The target is the bacterial N-acetyltransferase GCN5.

Target sequence: MSYQIRPFRPADTQGVVDLIIPIQQGEFGVPVTLQDQPDLLDIENFYQRQGGFWVAEAEGRIIGSIALIRFGTAQAALRKMFVAAPWRGRAHGVGQALLETLLAQARAQGIVEITLGTVEILRAACRFYEKNGFVAVAKADLPPAYPRMAVDTLFYQLRLS

Starting nanobody (VHH), numbered sequentially along the chain: QVQLQESGGGLVQPGGSLRLSCAASGFTSNDTGMSWVRQAPGEGREWVSVIRKDGRFTYYVDSVKGRFTIARDNVKNTLYLLMDSLKSDDTAVYYCAKVERLGQFGWTQYWGQGTQVTVSS

Predicted structure:
Amino acid sequence: MSYQIRPFRPADTQGVVDLIIPIQQGEFGVPVTLQDQPDLLDIENFYQRQGGFWVAEAEGRIIGSIALIRFGTAQAALRKMFVAAPWRGRAHGVGQALLETLLAQARAQGIVEITLGTVEILRAACRFYEKNGFVAVAKADLPPAYPRMAVDTLFYQLRLS
Amino acid sequence: QVQLQESGGGLVQPGGSLRLSCAASGFTSNDTGMSWVRQAPGEGREWVSVIRKDGRFTYYVDSVKGRFTIARDNVKNTLYLLMDSLKSDDTAVYYCAKVERLGQFGWTQYWGQGTQVTVSS
Repeated sequence: MSYQIRPFRPADTQGVVDLIIPIQQGEFGVPVTLQDQPDLLDIENFYQRQGGFWVAEAEGRIIGSIALIRFGTAQAALRKMFVAAPWRGRAHGVGQALLETLLAQARAQGIVEITLGTVEILRAACRFYEKNGFVAVAKADLPPAYPRMAVDTLFYQLRLS
Repeated sequence: QVQLQESGGGLVQPGGSLRLSCAASGFTSNDTGMSWVRQAPGEGREWVSVIRKDGRFTYYVDSVKGRFTIARDNVKNTLYLLMDSLKSDDTAVYYCAKVERLGQFGWTQYWGQGTQVTVSS
């Protein structure tokens, strides 16, 4: 089983929507619609001009995503980290490959600090970030310009060398 | 200020067709997409269809796929919903909605007043 990591292209929009919406609605139980996420309708302007958006593709399908969005001179947020359920785990390494791609590009763009928010119910994601050197930070210690999502209750930060 | 005005609703028999229109005024360059949302009596709102600014991406809820077609005319600033093979379950108030970017990380939504679609035998 093989996959490739590559930058998002506008033709991927349906595949990204088909990945993300079912995970949010079905697995997370969050009543979020595509209307609530206009960034997914305009990934070029919301993410790619200000950082990047990458997809994992296998067998013509989008099976993973990750996004980087700059909010300061050398600061960025990690967002839209999703992996299709069949592709999760160490056997496939999709999440790791997406993260490593994001980190390489963040370094190339001069980013020295990456911040993310998540929710406590996603414990596997929290452990994944911790294994990759992210450190939990309190809401009060977030960068002032960090574009916090209202639903996020846990925050992590990685300093790049 | 963006303002949205729906029209084209009405009473129709099952199997019939309707074309809804939504005239937009106060257009801005921050437009990201437009949608149709419906609300049946005693029900929550259901997002029916979304179309991206450039018209190249469309999305439909499963219950209307193959029967409804969303389109937009960016010259006339008008959104359309062509509804074919109408069913009693399609009876609802249909709202037009528009989303615009608000700064780097946000957006805002504008809503019309709605137009009634009634499908009855």

All structures and outcomes here are computed rather than measured, so every statement about binding is a prediction from a modelled interface.

## Round 1: positions 32 and 57

The binder takes Thr32→Trp in CDR1 and Phe57→His in CDR2, and heavily underperforms the starting design, the first reference, in silico. Phe57 lies against the target's helical residues Thr13, Gln14, Val17, Leu34 and Leu41, while Thr32 only grazes the target. Histidine may be too polar for that partly greasy patch, or tryptophan too bulky, but the variant has no reliable pose to check.

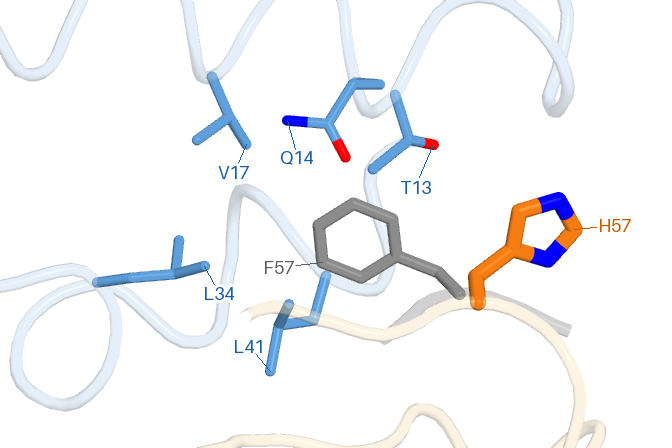
Phe57→His laid onto the reference pose, with the old side chain gray, the new one orange and target Thr13, Gln14, Val17, Leu34 and Leu41 blue. The close-ups each come from a single predicted structure, whose polar contacts are dashed; the discussion ignores those that don't recur across predictions.

## Round 2: positions 101 and 107

With Arg101→Ser and Trp107→Leu in CDR3, the predicted effect is strongly negative. Both original side chains rest on target Phe46, and Trp107 also covers target Pro38. The smaller replacements plausibly leave these rings exposed, although the variant cannot be placed with confidence.

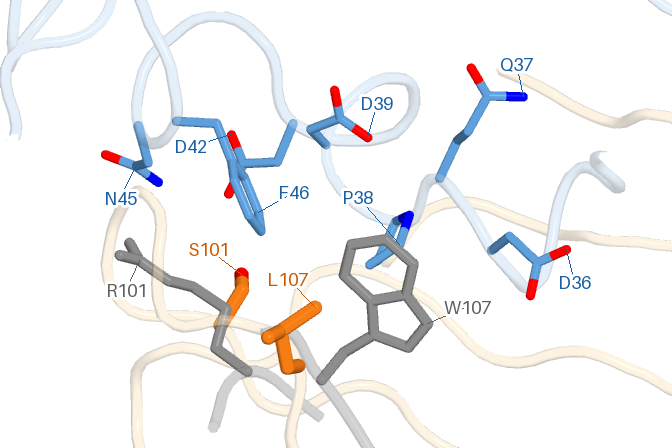
Trp107→Leu and Arg101→Ser, with target Pro38, Asp39, Asp42, Asn45 and Phe46.

## Round 3: positions 32, 58 and 104

Thr32→His, Thr58→Ser and Gln104→Arg go in together, and the modelled interface deteriorates sharply. Both threonines are marginal contacts, but Gln104 in CDR3 hydrogen-bonds to target Gln50 and the backbone of target Arg70. Arginine is longer and lacks glutamine's side-chain acceptor, so it may not fit these partners. No dependable pose emerges to confirm this.

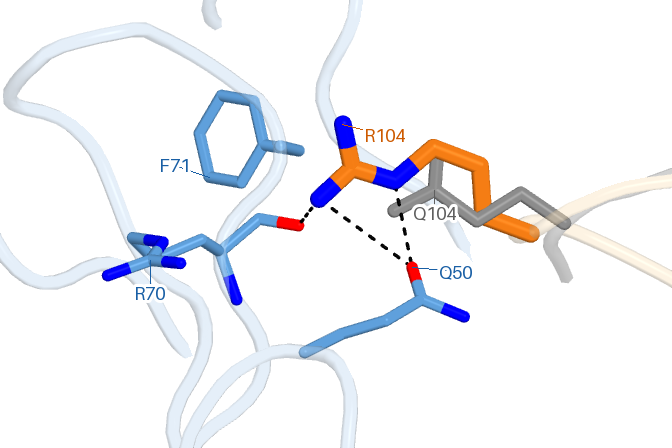
Gln104→Arg, with target Gln50, Arg70 and Phe71.

## Round 4: positions 52, 58 and 59

A CDR2 variant carrying Arg52→Leu, Thr58→Asp and Tyr59→Asn underperforms by a wide margin in silico. In the reference, Arg52 hydrogen-bonds to target Thr13 and leans on target Leu41, while Tyr59 meets target Leu34. The new pose is uncertain, but the swaps remove both a hydrogen-bond donor and an aromatic ring, and either loss could matter.

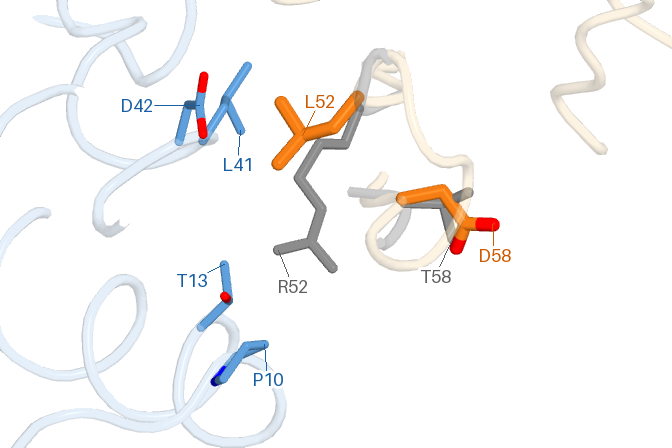
Arg52→Leu and Thr58→Asp laid onto the reference pose, with target Pro10, Thr13, Leu41 and Asp42.

## Round 5: positions 52 and 57

Arg52→Met with Phe57→Asn has a large negative predicted effect. Both original residues touch target Thr13 and Leu41. Methionine cannot donate arginine's hydrogen bond, and asparagine offers little nonpolar surface. These are only possible causes, since the model settles on no clear pose.

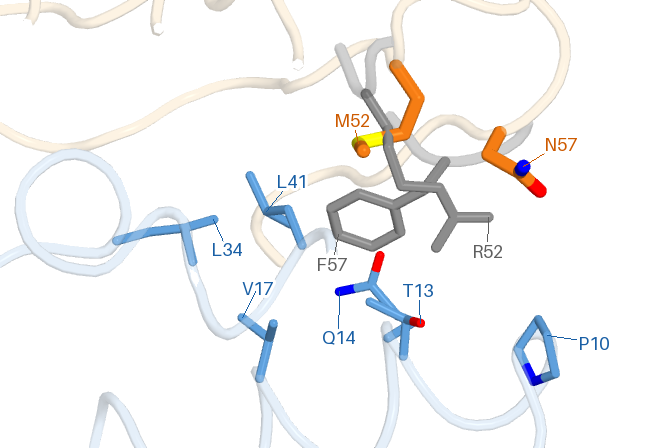
Phe57→Asn and Arg52→Met, with target Pro10, Thr13, Gln14, Val17, Leu34 and Leu41.

## Round 6: positions 52, 57 and 107

With Arg52→Ser, Phe57→Thr and Trp107→Tyr, the modelled interface improves greatly, and this variant becomes the reference. Tyr107 keeps tryptophan's packing against target Pro38 and Phe46, and also reaches target Asp39 and Asp42, hydrogen-bonding to the latter. A ring tipped with a hydroxyl seems well suited to a nonpolar patch edged by acids.

The CDR2 swaps give up contacts: Ser52 only brushes target Leu41, and Thr57 keeps target Thr13, Gln14 and Leu41 but loses Val17 and Leu34. Their neighbours may compensate, as binder Val50 reaches target Leu34, binder Tyr59 reaches target Ile21, and the backbone of binder Thr58 bonds to target Gln14. Binder Arg101 leaves target Phe46. The gain cannot be assigned to any one swap.

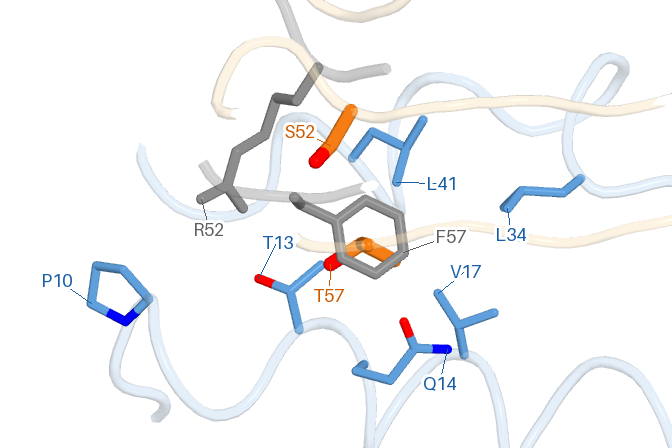
Phe57→Thr and Arg52→Ser, with target Pro10, Thr13, Gln14, Val17, Leu34 and Leu41.

## Round 7: positions 104 and 107

Gln104→Leu and Tyr107→Trp give a design that markedly underperforms the new reference in silico. Leucine cannot make glutamine's side-chain hydrogen bonds at target Gln50 and Arg70, and tryptophan lacks the hydroxyl that suits target Asp42. Lost polar contacts are a reasonable explanation, though the variant's placement is unresolved.

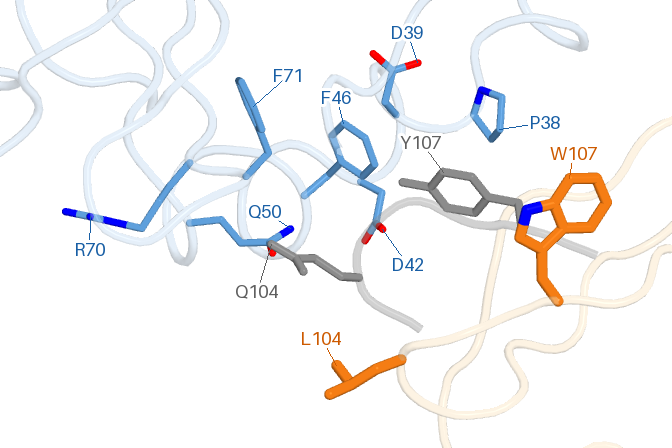
Tyr107→Trp and Gln104→Leu laid onto the reference pose, with target Pro38, Asp42, Phe46, Gln50 and Arg70.

## Round 8: positions 51, 59 and 104

For Ile51→Ser, Tyr59→Gly and Gln104→His, the predicted effect is strongly negative. Ile51 hardly meets the target, whereas Tyr59 lies against target Val17, Ile21 and Leu34. Glycine removes that side chain and may loosen CDR2, while histidine may not match glutamine's bonding geometry. There is no trustworthy pose to separate these effects.

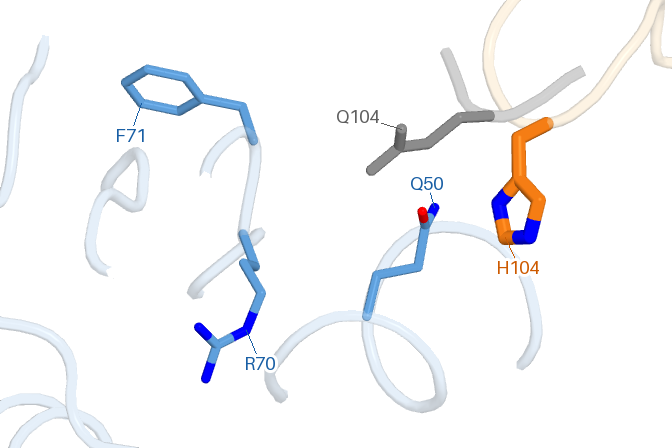
Gln104→His laid onto the reference pose, with target Gln50, Arg70 and Phe71.

## Round 9: positions 104 and 107

Pairing Gln104→Leu with Tyr107→Arg makes the modelled interface deteriorate severely, leaving no convincing pose. Arginine could in principle pair with target Asp39 or Asp42, but it gives up the ring that covers target Pro38 and Phe46. The leucine shared with round 7 casts suspicion on position 104 without isolating it.

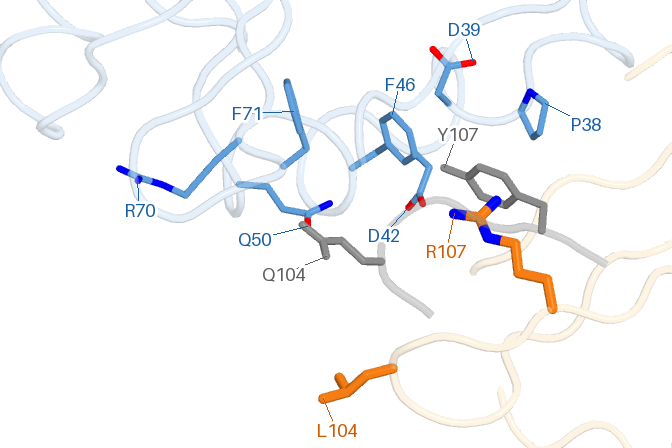
Tyr107→Arg and Gln104→Leu laid onto the reference pose, with target Pro38, Asp39, Asp42, Phe46, Gln50 and Arg70.

## Round 10: positions 32, 52 and 58

The combination of Thr32→Ile, Ser52→Arg and Thr58→Lys underperforms heavily in silico. Ile32 touches target Asp42 as threonine does, and Arg52 forms a salt bridge with target Glu44. Lys58, however, loses the backbone hydrogen bond to target Gln14, and binder Thr57 also lets go of that residue. Binder Trp47, Val50 and Tyr59 change contacts too, suggesting a shift around CDR2 that the salt bridge does not repay.

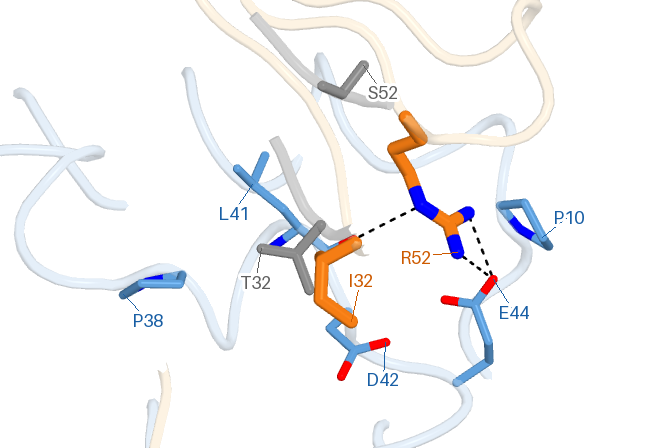
Thr32→Ile and Ser52→Arg, with target Pro10, Pro38, Leu41, Asp42 and Glu44.

## Round 11: positions 32 and 101

Thr32→Phe and Arg101→Phe together have a large negative predicted effect. In the reference, Thr32 sits against target Asp42, while Arg101 forms a salt bridge with that acid and bonds to the backbone of target Asn45. The variant cannot be positioned reliably, but two bulky nonpolar rings would probably crowd the carboxylate and deprive it of its charge partner.

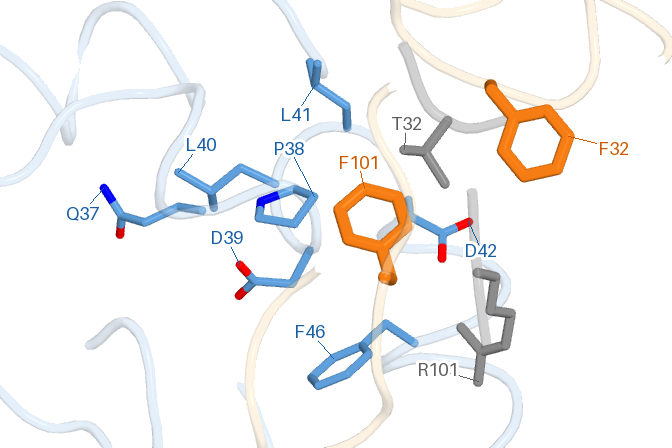
Arg101→Phe and Thr32→Phe laid onto the reference pose, with target Pro38, Asp39, Leu41, Asp42 and Phe46.

## Round 12: positions 32 and 57

The binder takes Thr32→Ile and Thr57→Phe and outperforms the reference in silico, so both swaps carry forward. Ile32 keeps the contact with target Asp42 and adds Leu41. Phe57 regains target Val17 and Leu34. Fuller hydrophobic coverage appears to outweigh the loss of binder Thr58's backbone bond and of contacts with target Thr33 and Ile21. Since Ile32 also appears in round 10, the accompanying swaps evidently matter.

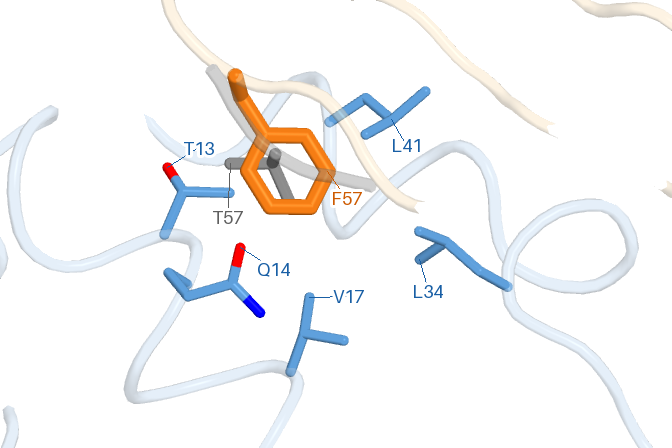
Thr57→Phe, with target Thr13, Gln14, Val17, Leu34 and Leu41.

## Round 13: positions 105 and 107

With Phe105→Gln and Tyr107→Lys in CDR3, the modelled interface deteriorates sharply. Phe105 nestles among target Phe46 on a helix, Ile69 on a strand, and Phe71 and Pro147 in loops. Gln105 merely skims target Phe46, and Lys107 makes no lasting contact despite the nearby acids. Flexible polar side chains seem unable to stand in for this pair of rings.

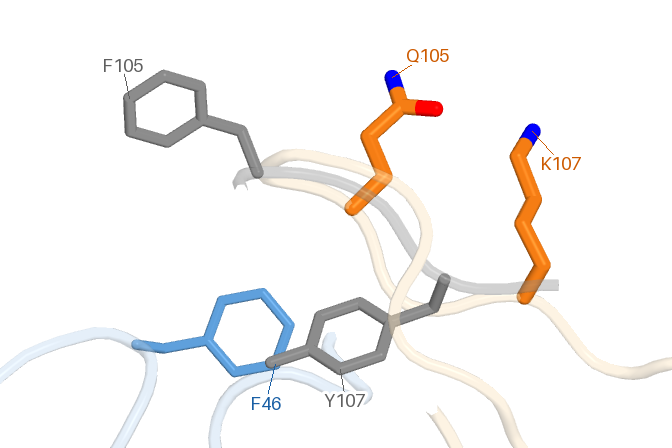
Phe105→Gln and Tyr107→Lys with target Phe46, the reference binder laid onto the variant's pose.

## Round 14: positions 107 and 109

Tyr107→Trp and Gln109→Thr have a roughly neutral predicted effect, and the reference stays. Trp107 holds target Pro38 and Phe46 but drops Asp39 and Asp42, and Thr109 loses a hydrogen bond to target Gln35. New packing may offset this, as binder Ile32 reaches target Pro38 and Phe46, and binder Arg101 returns to the latter. Tyrosine's hydrogen bond thus looks dispensable here, which points toward Gln104→Leu as the larger problem in round 7.

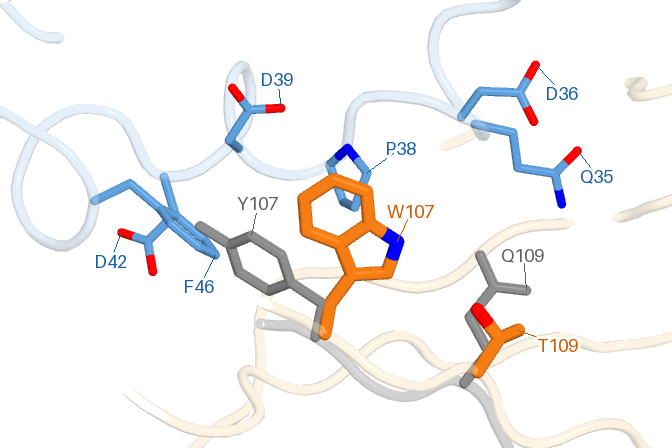
Tyr107→Trp and Gln109→Thr, with target Gln35, Pro38, Asp39, Asp42 and Phe46.

## Round 15: positions 52 and 56

For Ser52→Arg and Arg56→Glu in CDR2, the predicted effect is positive, and both swaps are kept. Where Ser52 has no stable contact, Arg52 hydrogen-bonds to target Thr13 and the backbone of target Pro10, and rests on target Leu41. Binder Ile32 moves from target Leu41 to Pro38, and binder Val50 releases target Leu34.

Neither residue at position 56 steadily touches the target, so contacts do not explain any contribution from it. Arg52 takes different partners than in round 10, suggesting that its value depends on the surrounding loop.

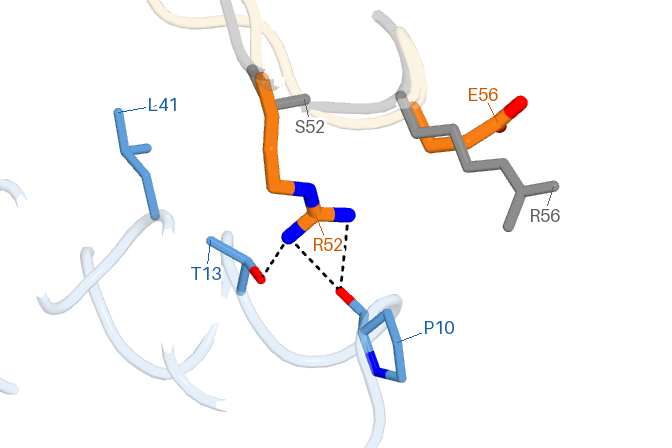
Ser52→Arg and Arg56→Glu, with target Pro10, Thr13 and Leu41.

## The best design

The round 15 variant is the best overall and far outperforms the start in silico, with a confidently modelled interface. Its net changes are Thr32→Ile, Arg56→Glu and Trp107→Tyr.

Final sequence: QVQLQESGGGLVQPGGSLRLSCAASGFTSNDIGMSWVRQAPGEGREWVSVIRKDGEFTYYVDSVKGRFTIARDNVKNTLYLLMDSLKSDDTAVYYCAKVERLGQFGYTQYWGQGTQVTVSS

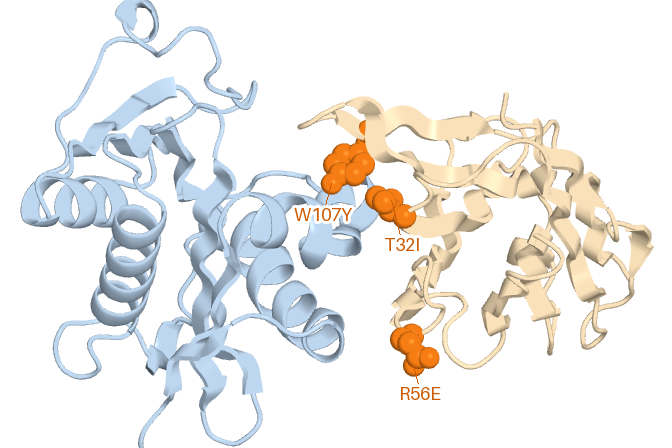
The final complex, with the target pale blue, the binder pale orange and the side chains that differ from the start as orange spheres.

## What the target wants

In the binder's CDR3, the predictions favor aromatic rings alongside well-placed polar groups. Phe105 fills the hydrophobic patch of target Phe46, Ile69, Phe71 and Pro147. Tyr107 covers target Pro38 and Phe46 while bonding to Asp42, though tryptophan does about as well in one combination. Arg101 supplies a positive charge for target Asp42, and Gln104 an amide for target Gln50 and the Arg70 backbone.

In CDR2, they favor Phe57 and Tyr59 over the helical surface around target Val17, Leu34 and Leu41, although threonine at 57 can be accommodated. Arg52 is favored alongside binder Glu56 and Phe57, where it reaches target Pro10 and Thr13. In CDR1, position 32 suits a modest branched side chain such as isoleucine, and framework Trp47 adds packing against target Gln35.

The predictions disfavor designs with rings at binder position 32, nonaromatic residues at 59, 105 or 107, histidine or asparagine at 57, or replacements for Thr58, Arg101 or Gln104. Every swap is tested alongside others, so these preferences are firmer for the combinations than for any single residue.